Designing a minibinder for a clostridial IrrE N-terminal-like domain

How can a small protein cover oily side chains without leaving the polar groups beside them short of partners? That is the problem at this site on the IrrE N-terminal-like domain-containing protein from Clostridia. Its strands display aromatic and branched side chains among arginines and exposed backbone, beside a loop and a cluster of histidines and glutamates.

Target sequence: MSSNKIKKAVENLKATYNTNNPFVICEHLGITVRERNFNETRKAYFVSIYGQPSITINSNYIEKSKNILCAHELGHIILGHTGVNNFESENQEAEREANLFALYMLFDEDDFDMKFENMTSYLIKYTLDRNIKLASKY

Starting binder, 75 residues: MLNEQDAREVVDIAKLIASLSEEDGFVLFMMVYLRIRKKGDEELLDFFLEVTYMALKYKYEHGDQGSDDTDVRLH

Computed backbone of the complex, before any changes:
Amino acid sequence: MSSNKIKKAVENLKATYNTNNPFVICEHLGITVRERNFNETRKAYFVSIYGQPSITINSNYIEKSKNILCAHELGHIILGHTGVNNFESENQEAEREANLFALYMLFDEDDFDMKFENMTSYLIKYTLDRNIKLASKY
Amino acid sequence: MLNEQDAREVVDIAKLIASLSEEDGFVLFMMVYLRIRKKGDEELLDFFLEVTYMALKYKYEHGDQGSDDTDVRLH
């Protein structure tokens, strides 16, 4: 999917629900989102049974991190990523798309020296990952 | 310690619990619940409870008909 299509999908959600908060967007969409206290380094998990999605976020992460994790999973749902991809390259593209979705939702493109559409998959992931922090360490 | 294989096995168990009679479903649920609780794996327990709730809720709302779409992602 092109970066422009992903950007427009994010803009539509923000405009429709008047927020960039992925938890609030999930609530409006009827997508279950939970926070749970895990003792491990598990950041999040997603499960869909009978096509019914549920997102679980580790509550021990800081607020910005929880929003990134939620937006990443929301990105998979909105962009139609299902378990039908059995090739690693297609899984890598789905991850790039979900990361780019999270970037458009939660970051201001004007704060960067380049357009998000010009970022490599690695740079997109790096930008998100440097904001993934446990609250217990700060 | 939740891994993808355990997660998919637990999803299969949750679907089985939901497909059984109420009595047999409860027995299987309790057997699996107690086994996971004995291991002390909080993540696996939470995942099992969530997917079992989802499967039971779906059966209550839609009966035995519908797609068998399943997907799992761990981060």
């Amino acid at each position: 999917m092109s970066s422009n299509k992903i950007k427009k999908a994010v803009e539509n959600l923000k405009a429709t629900y008047n927020t960039n908060n992925p938890f609030v967007i999930c609530e409006h969409l009827g997508i279950t989102v939970r926070e749970r206290n895990f003792n491990e380094t598990r950041k999040a998990y997603f499960v869909s049974i009978y096509g019914q999605p549920s997102i679980t976020i580790n509550s021990n992460y800081i607020e910005k991190s929880k929003n990134i994790l939620c937006a990443h999973e929301l990105g998979h749902i909105i962009l139609g990523h299902t378990g039908v991809n059995n090739f690693e390259s297609e899984n890598q593209e789905a991850e790039r798309e979900a990361n780019l979705f999270a970037l458009y939702m939660l970051f201001d493109e004007d704060d960067f020296d380049m357009k998000f559409e010009n970022m490599t998959s690695y740079l997109i992931k790096y930008t998100l990952d440097r904001n993934i922090k446990l609250a217990s360490k700060y | 310690m939740l891994n993808e294989q355990d997660a998919r096995e637990v999803v299969d168990i949750a679907k089985l619990i939901a497909s059984l009679s109420e009595e047999d479903g409860f027995v299987l649920f309790m057997m699996v619940y107690l086994r996971i609780r004995k291991k002390g794996d909080e993540e696996l327990l939470d995942f099992f409870l969530e997917v079992t709730y989802m499967a039971l809720k779906y059966k209550y709302e839609h009966g035995d008909q519908g797609s068998d779409d399943t997907d799992v992602r761990l981060h």

All structures here are computed rather than measured, as is every judgment that an edit strengthens, weakens or maintains binding. Each variant is built from the baseline, the best design so far, and compared with it. Residues belong to the binder unless marked as the target's.

Q: What follows from Glu42 to Ile, Glu50 to Asn, Asp69 to Asn and Asp71 to Thr?

A: The modelled interface improves, and all four edits enter the baseline. In the binder's strand, Thr71 keeps the aspartate's contacts and adds packing against target Thr82 and Asn86. Asn50, in helix 3, trades a salt bridge to target Arg34 for hydrogen bonds with target Arg34 and Tyr45. Asn69 preserves its loop's backbone pairing, while Ile42 has no steady partner. Shedding four negative charges may help, but no edit can be credited individually.

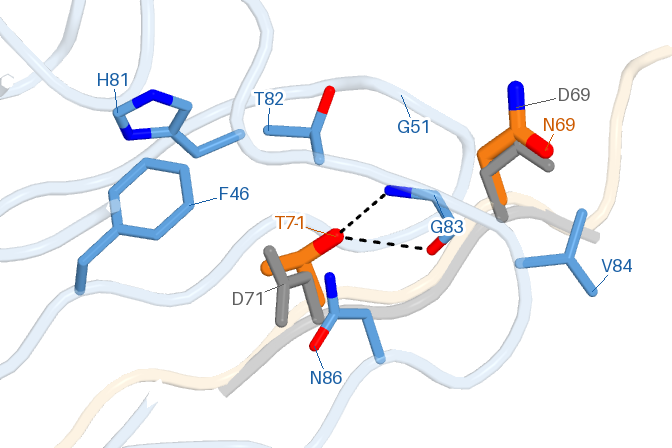
Asp71 to Thr and Asp69 to Asn near target Phe46, Gly51, Thr82 and Asn86, with old side chains gray, new ones orange and target residues blue. In every panel, a dashed line is a polar contact in that particular model; the text counts only contacts that most of the models share.

Q: What about Arg8 to His, in helix 1, with Val72 to Leu, in the strand?

A: The pair is predicted to be harmless but no help, so the baseline stands. Both positions lose their packing against target Phe87, and Leu72 drops a backbone bond to target Asn86. Gains elsewhere, including a salt bridge from Arg73 to target Glu73, may compensate.

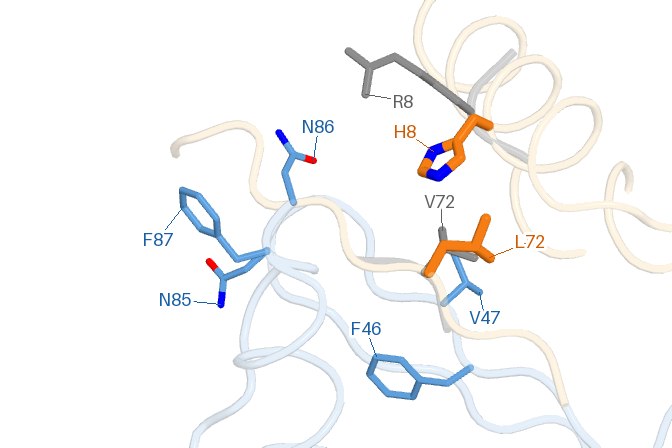
Val72 to Leu and Arg8 to His beside target Val47, Asn86 and Phe87.

Q: How do Phe47 to Asn, Tyr58 to Phe, Thr71 to Lys and Arg73 to Lys fare?

A: They are strongly disfavored by the calculation, which cannot place the binder reliably. In the baseline, Phe47 on helix 3 covers target Tyr45 and Val47, while Arg73 forms a salt bridge with target Glu95. Asparagine offers little hydrophobic surface and lysine fewer hydrogen bonds than arginine, so either could contribute.

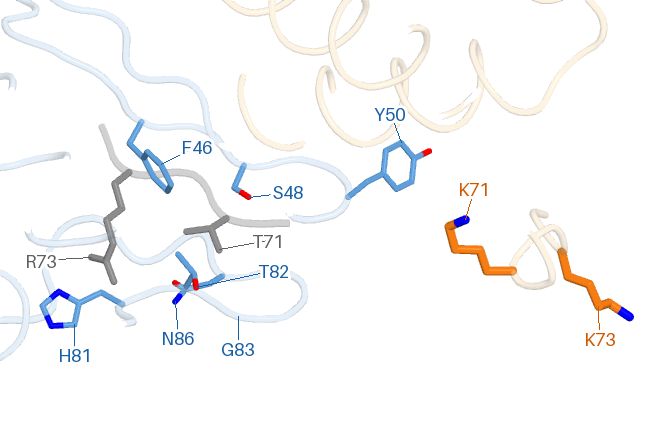
Arg73 to Lys and Thr71 to Lys, overlaid on the baseline pose near target Phe46, His81 and Asn86.

Q: And Val51 to Trp with His75 to Leu?

A: The modelled interface deteriorates sharply, leaving no trustworthy placement. Val51 on helix 3 normally rests on target Val47 and Ile49, where tryptophan may be too bulky. The terminal His75 hydrogen bonds to target His72, Glu73 and Glu95, a polar cluster that leucine's side chain cannot satisfy.

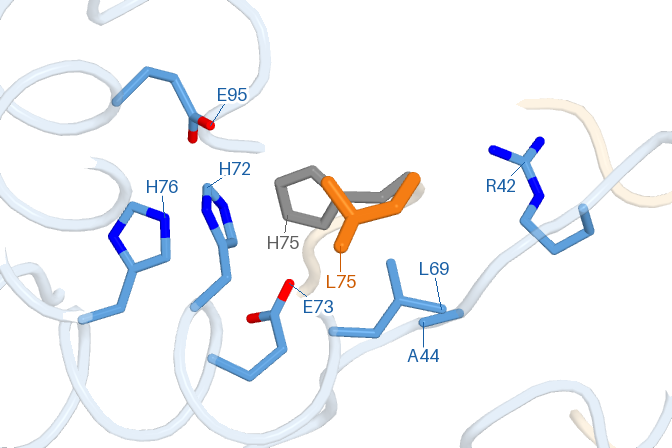
His75 to Leu among target His72, Glu73, His76 and Glu95.

Q: What does Glu43 to Ala, in helix 3, do alone?

A: It is expected to enhance affinity and is carried forward. The glutamate's salt bridge to target Arg42 disappears, but alanine still touches that arginine, and both Ala43 and Ile42 now pack against target Phe38. A small nonpolar side chain probably lets the helix settle against the ring, which can be worth more than a salt bridge.

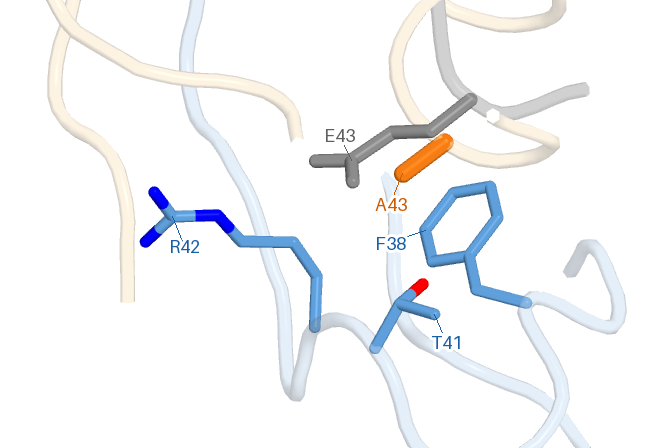
Glu43 to Ala beside target Phe38, Thr41 and Arg42.

Q: What comes of Lys15 to Tyr, Ala43 to Met, Asp46 to Val and Val72 to Asn?

A: Predicted binding is about unchanged, and the baseline stays. The binder sits differently, with position 15 moving from target Tyr50 to target Val84. Met43 and Val46 have no steady partners, so the salt bridge to target Arg34 is gone, and Asn72 leaves target Phe87. The contacts do not explain the even result.

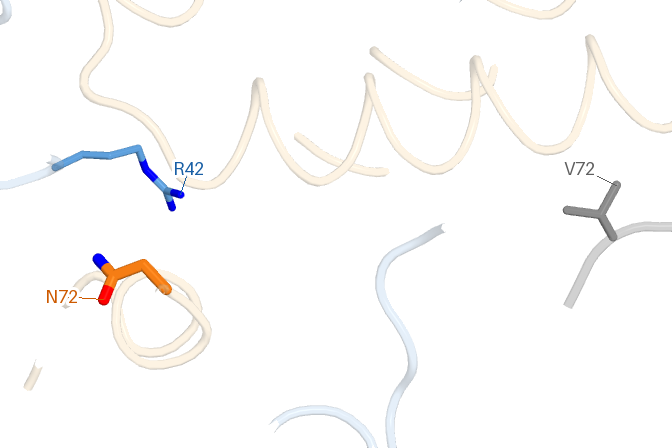
Val72 to Asn near target Arg42, with the baseline binder overlaid on the variant's pose.

Q: What happens with Phe47 to Gly and Val72 to Phe?

A: This is predicted to be very harmful. Gly47 only grazes target Tyr45, while Phe72 leaves target Phe87 for target Tyr45 and Val47, the patch Phe47 covered. A ring supplied from the strand is apparently no substitute, and glycine may also loosen helix 3.

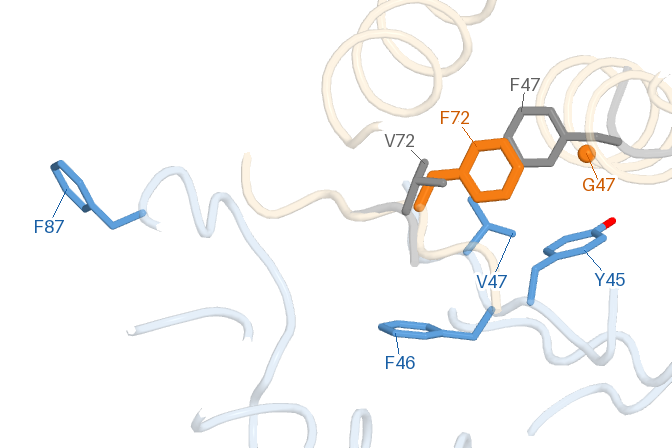
Val72 to Phe and Phe47 to Gly around target Tyr45, Val47 and Phe87.

Q: How does Phe47 to His with Arg73 to Lys compare?

A: It is expected to reduce affinity. The binder adopts another pose, in which neither new residue holds the target. Lost are the ring's packing on target Tyr45 and Val47 and the arginine's links to target His76, His81 and Glu95. Keeping a ring and a positive charge seems insufficient.

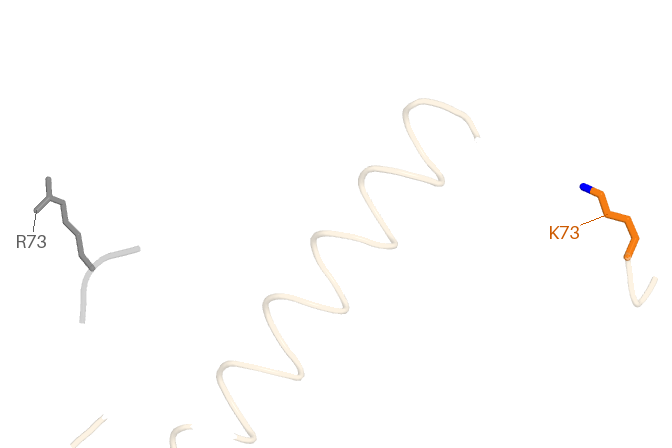
Arg73 to Lys, with the baseline binder overlaid on the variant's pose and no target residue near enough to draw.

Q: What is the effect of Val11 to Met, in helix 1?

A: The calculation disfavors it. Valine touches target Ile49 and Phe87, whereas methionine reaches target Val47 and Ile49 and gives up the ring. Val51 also loses target Ile49, suggesting that the longer side chain disturbs its neighbors' packing.

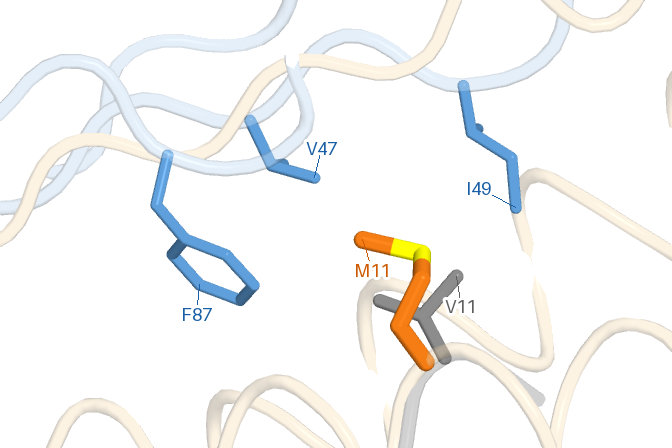
Val11 to Met among target Val47, Ile49 and Phe87.

Q: Where do Glu4 to Trp and Tyr58 to Leu lead?

A: The modelled interface deteriorates. Glu4 in helix 1 lies against target Phe87, and Tyr58 in helix 3 against target Tyr50 and Gln52, but neither replacement finds a lasting contact. Hydrophobic character seems of little use without a matching shape.

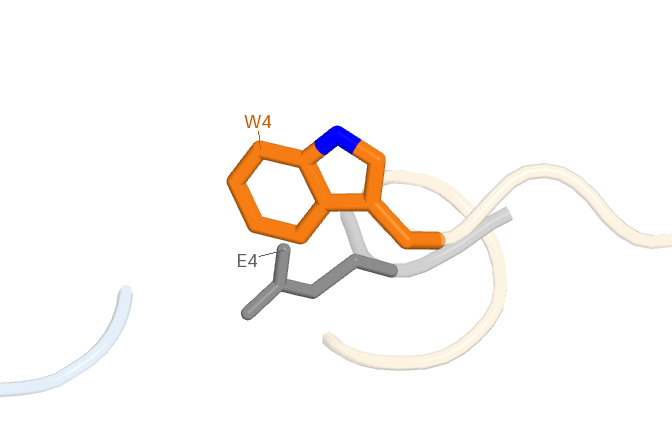
Glu4 to Trp, with the baseline binder overlaid on the variant's pose and no target residue within drawing range.

Q: What about Tyr58 to Phe by itself?

A: It is predicted to be harmful. Phenylalanine still packs against target Tyr50 and Gln52, so the contacts offer no clear reason. Only the hydroxyl is removed, which suggests that a polar tip suits this position.

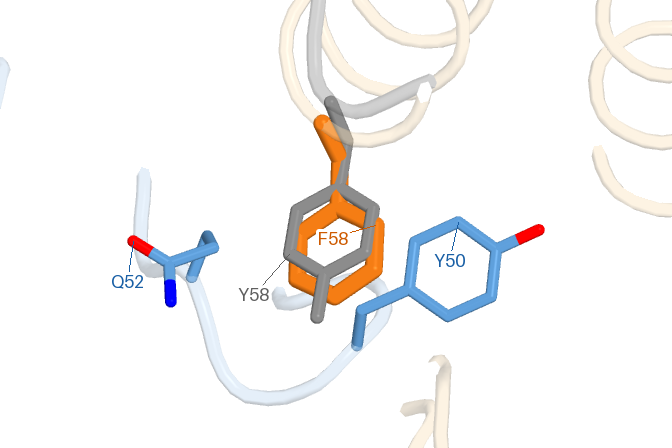
Tyr58 to Phe beside target Tyr50 and Gln52.

Q: How do Asp46 to Trp, Met54 to Val, Thr70 to Ile and His75 to Lys perform?

A: They are disfavored by the calculation. The pose changes, and all four positions lose their partners. These include target Arg34 for Asp46, target Val47 and Ser54 for Met54, target Phe87 for Thr70, and target Glu73 for His75. With helix and strand altered together, the cause cannot be assigned.

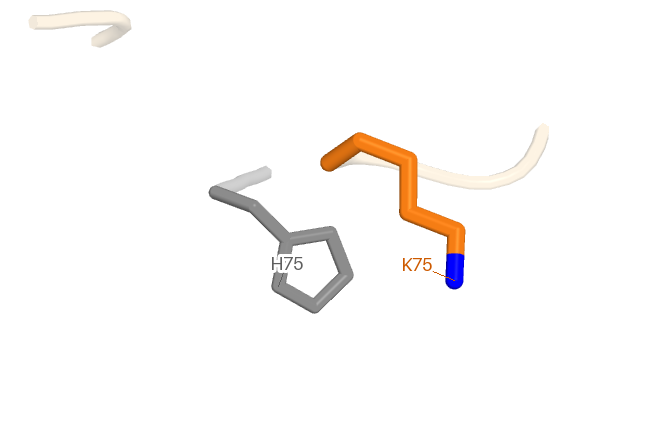
His75 to Lys, with the baseline binder overlaid on the variant's pose and no target residue close enough to show.

Q: What results from Glu4 to Gln, Phe47 to Met, Asn50 to Glu and Val51 to Ala?

A: Affinity is expected to fall. Glu50 restores its salt bridge to target Arg34, but Met47 loses target Val47, Ala51 merely brushes target Ile49, and Gln4 has no steady partner. Thinner hydrophobic packing plausibly outweighs the recovered charge pair.

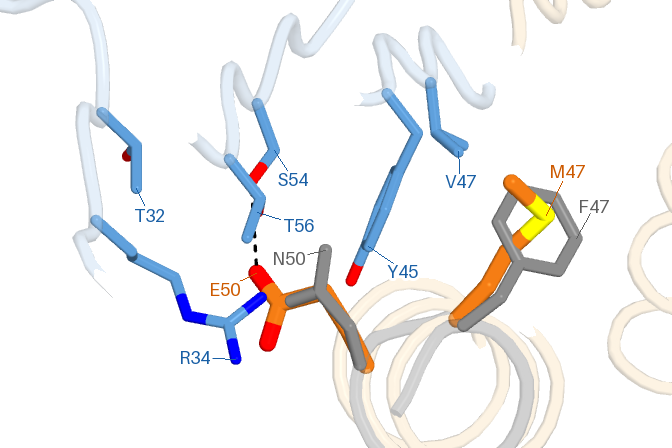
Asn50 to Glu and Phe47 to Met near target Arg34, Tyr45, Val47 and Ser54.

Q: And Ala43 to Asp with Phe47 to Leu?

A: The pair is predicted to be harmful. Asp43 keeps target Phe38 and hydrogen bonds to the backbone of target Asn39, but leaves target Arg42. Leu47, like methionine, reaches target Tyr45 while missing target Val47, hinting that phenylalanine's broad ring spans the two better.

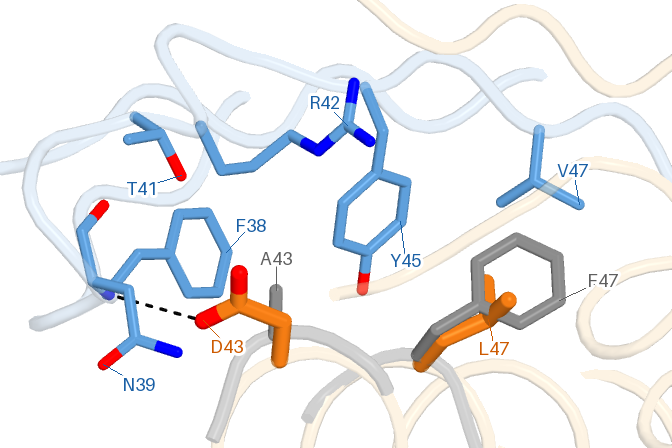
Ala43 to Asp and Phe47 to Leu near target Phe38, Asn39, Tyr45 and Val47.

Q: What do Glu4 to Gln and Ser67 to Lys do together?

A: They are favored by the calculation and join the baseline. Gln4 retains the packing on target Phe87 and adds a hydrogen bond to its backbone, possibly because an amide can donate where a carboxylate cannot. In the loop, Lys67 just grazes target Tyr50, where serine had no steady contact. Both edits make the binder less negative, and either may contribute.

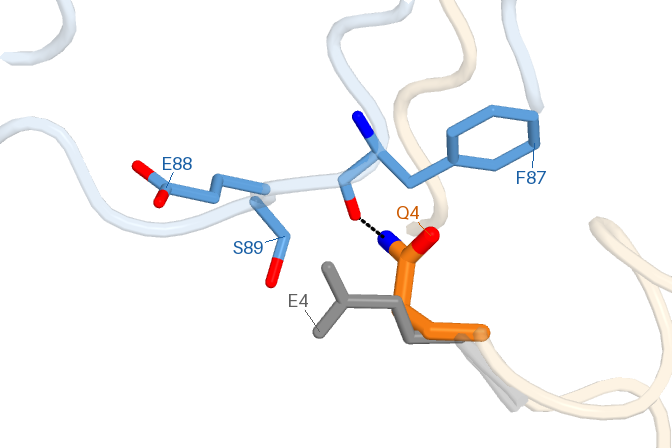
Glu4 to Gln beside target Phe87, Glu88 and Ser89.

Q: How do Val51 to Ala, Lys57 to Arg, Thr70 to Ser and Thr71 to Asp fare?

A: The modelled interface deteriorates. The binder shifts, and strand positions 70 and 71 lose their backbone pairing with target Asn85, Asn86 and Ser48. Ala51 leaves target Val47 and Ile49, while position 57 stays unengaged. Threonine's branched side chain favors extended backbone, so losing two may weaken the strand.

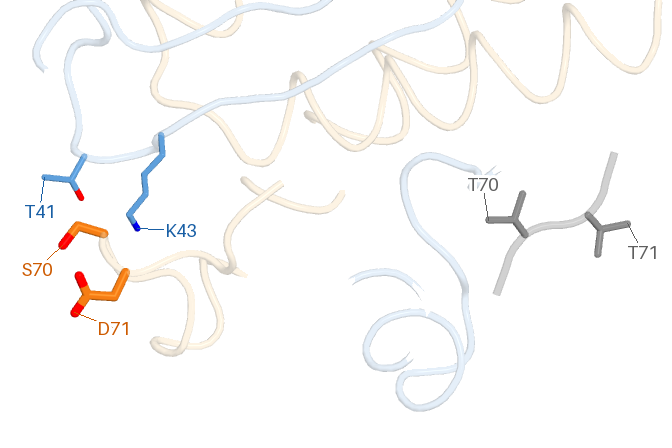
Thr71 to Asp and Thr70 to Ser near target Thr41 and Lys43, with the baseline binder overlaid on the variant's pose.

Q: What of Phe47 to Leu, Val51 to Ser, Thr70 to Ser and Thr71 to Asp?

A: This variant is expected to reduce affinity greatly. In its altered pose, Leu47 and Ser51 abandon the hydrophobic patch around target Val47, and Ser70 and Asp71 make only glancing contacts. Weakening helix packing and strand pairing together probably leaves little to anchor the binder.

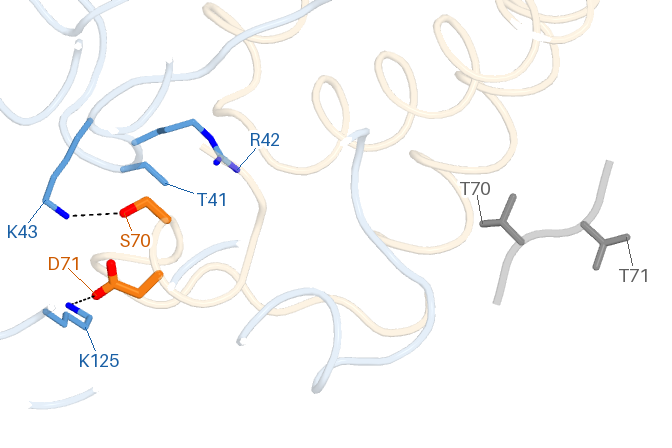
Thr71 to Asp and Thr70 to Ser near target Thr41, Arg42 and Lys43, with the baseline binder overlaid on the variant's pose.

Q: What happens with Gln65 to Asn and Thr70 to Ser?

A: The calculation strongly disfavors them. Loop position 65 has no steady contact before or after. Thr70 pairs with the backbone of target Asn85 and Asn86 and touches target Phe87, whereas Ser70 moves to target Ile49 and Tyr50. Threonine's extra methyl may help hold the target's loop against the strand.

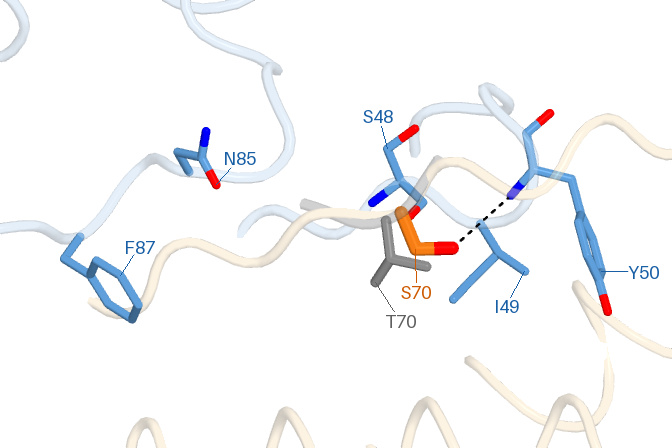
Thr70 to Ser among target Ile49, Tyr50, Asn85 and Phe87.

Q: And if Thr70 to Ser accompanies Glu22 to Pro, in helix 2?

A: The combination is predicted to be very harmful. Position 22 remains unengaged, and Ser70 again exchanges the target's loop for target Ile49 and Tyr50. Proline could disturb its helix, but the repeated pattern points toward serine, although that edit is never tested alone.

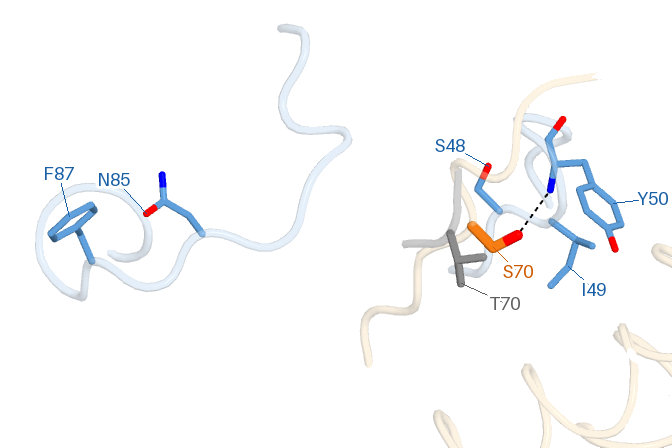
Thr70 to Ser with target Ser48, Ile49, Tyr50, Asn85 and Phe87.

The best design overall carries Glu4 to Gln, Glu42 to Ile, Glu43 to Ala, Glu50 to Asn, Ser67 to Lys, Asp69 to Asn and Asp71 to Thr. The calculation favors it greatly over the start and models its interface with confidence.

Final sequence: MLNQQDAREVVDIAKLIASLSEEDGFVLFMMVYLRIRKKGDIALLDFFLNVTYMALKYKYEHGDQGKDNTTVRLH

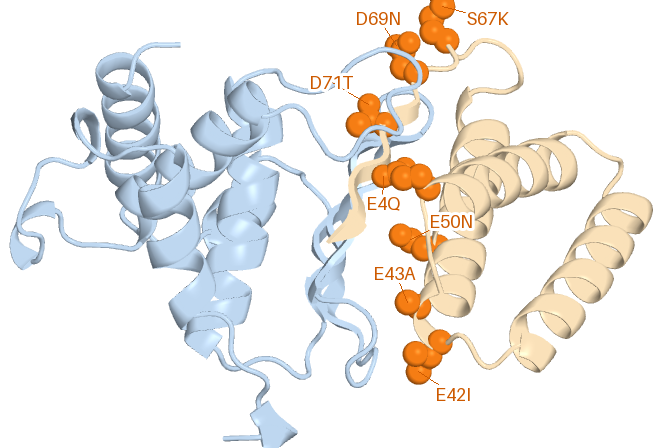
The final complex, with the target pale blue, the binder pale orange and side chains that differ from the start as orange spheres.

The predictions favor a binder that lays a helix across the target's strands. Phe47, Val51 and Met54 supply hydrophobic cover for target Tyr45, Val47 and Ile49, while Asp46 and Asn50 offer polar partners to target Arg34 and Tyr45. Single edits give the clearest preferences: alanine over glutamate at 43, valine over methionine at 11, and tyrosine over phenylalanine at 58.

They also favor a strand that pairs with target backbone on both sides, with branched residues at Thr70, Thr71 and Val72, followed by Arg73 and His75 facing the target's histidines and glutamates. Gln4, Arg8 and Val11 help surround target Phe87. On the less direct evidence of combined edits, the predictions argue against replacing Phe47, resizing Val51, putting serine at 70, or giving up Arg73 or His75.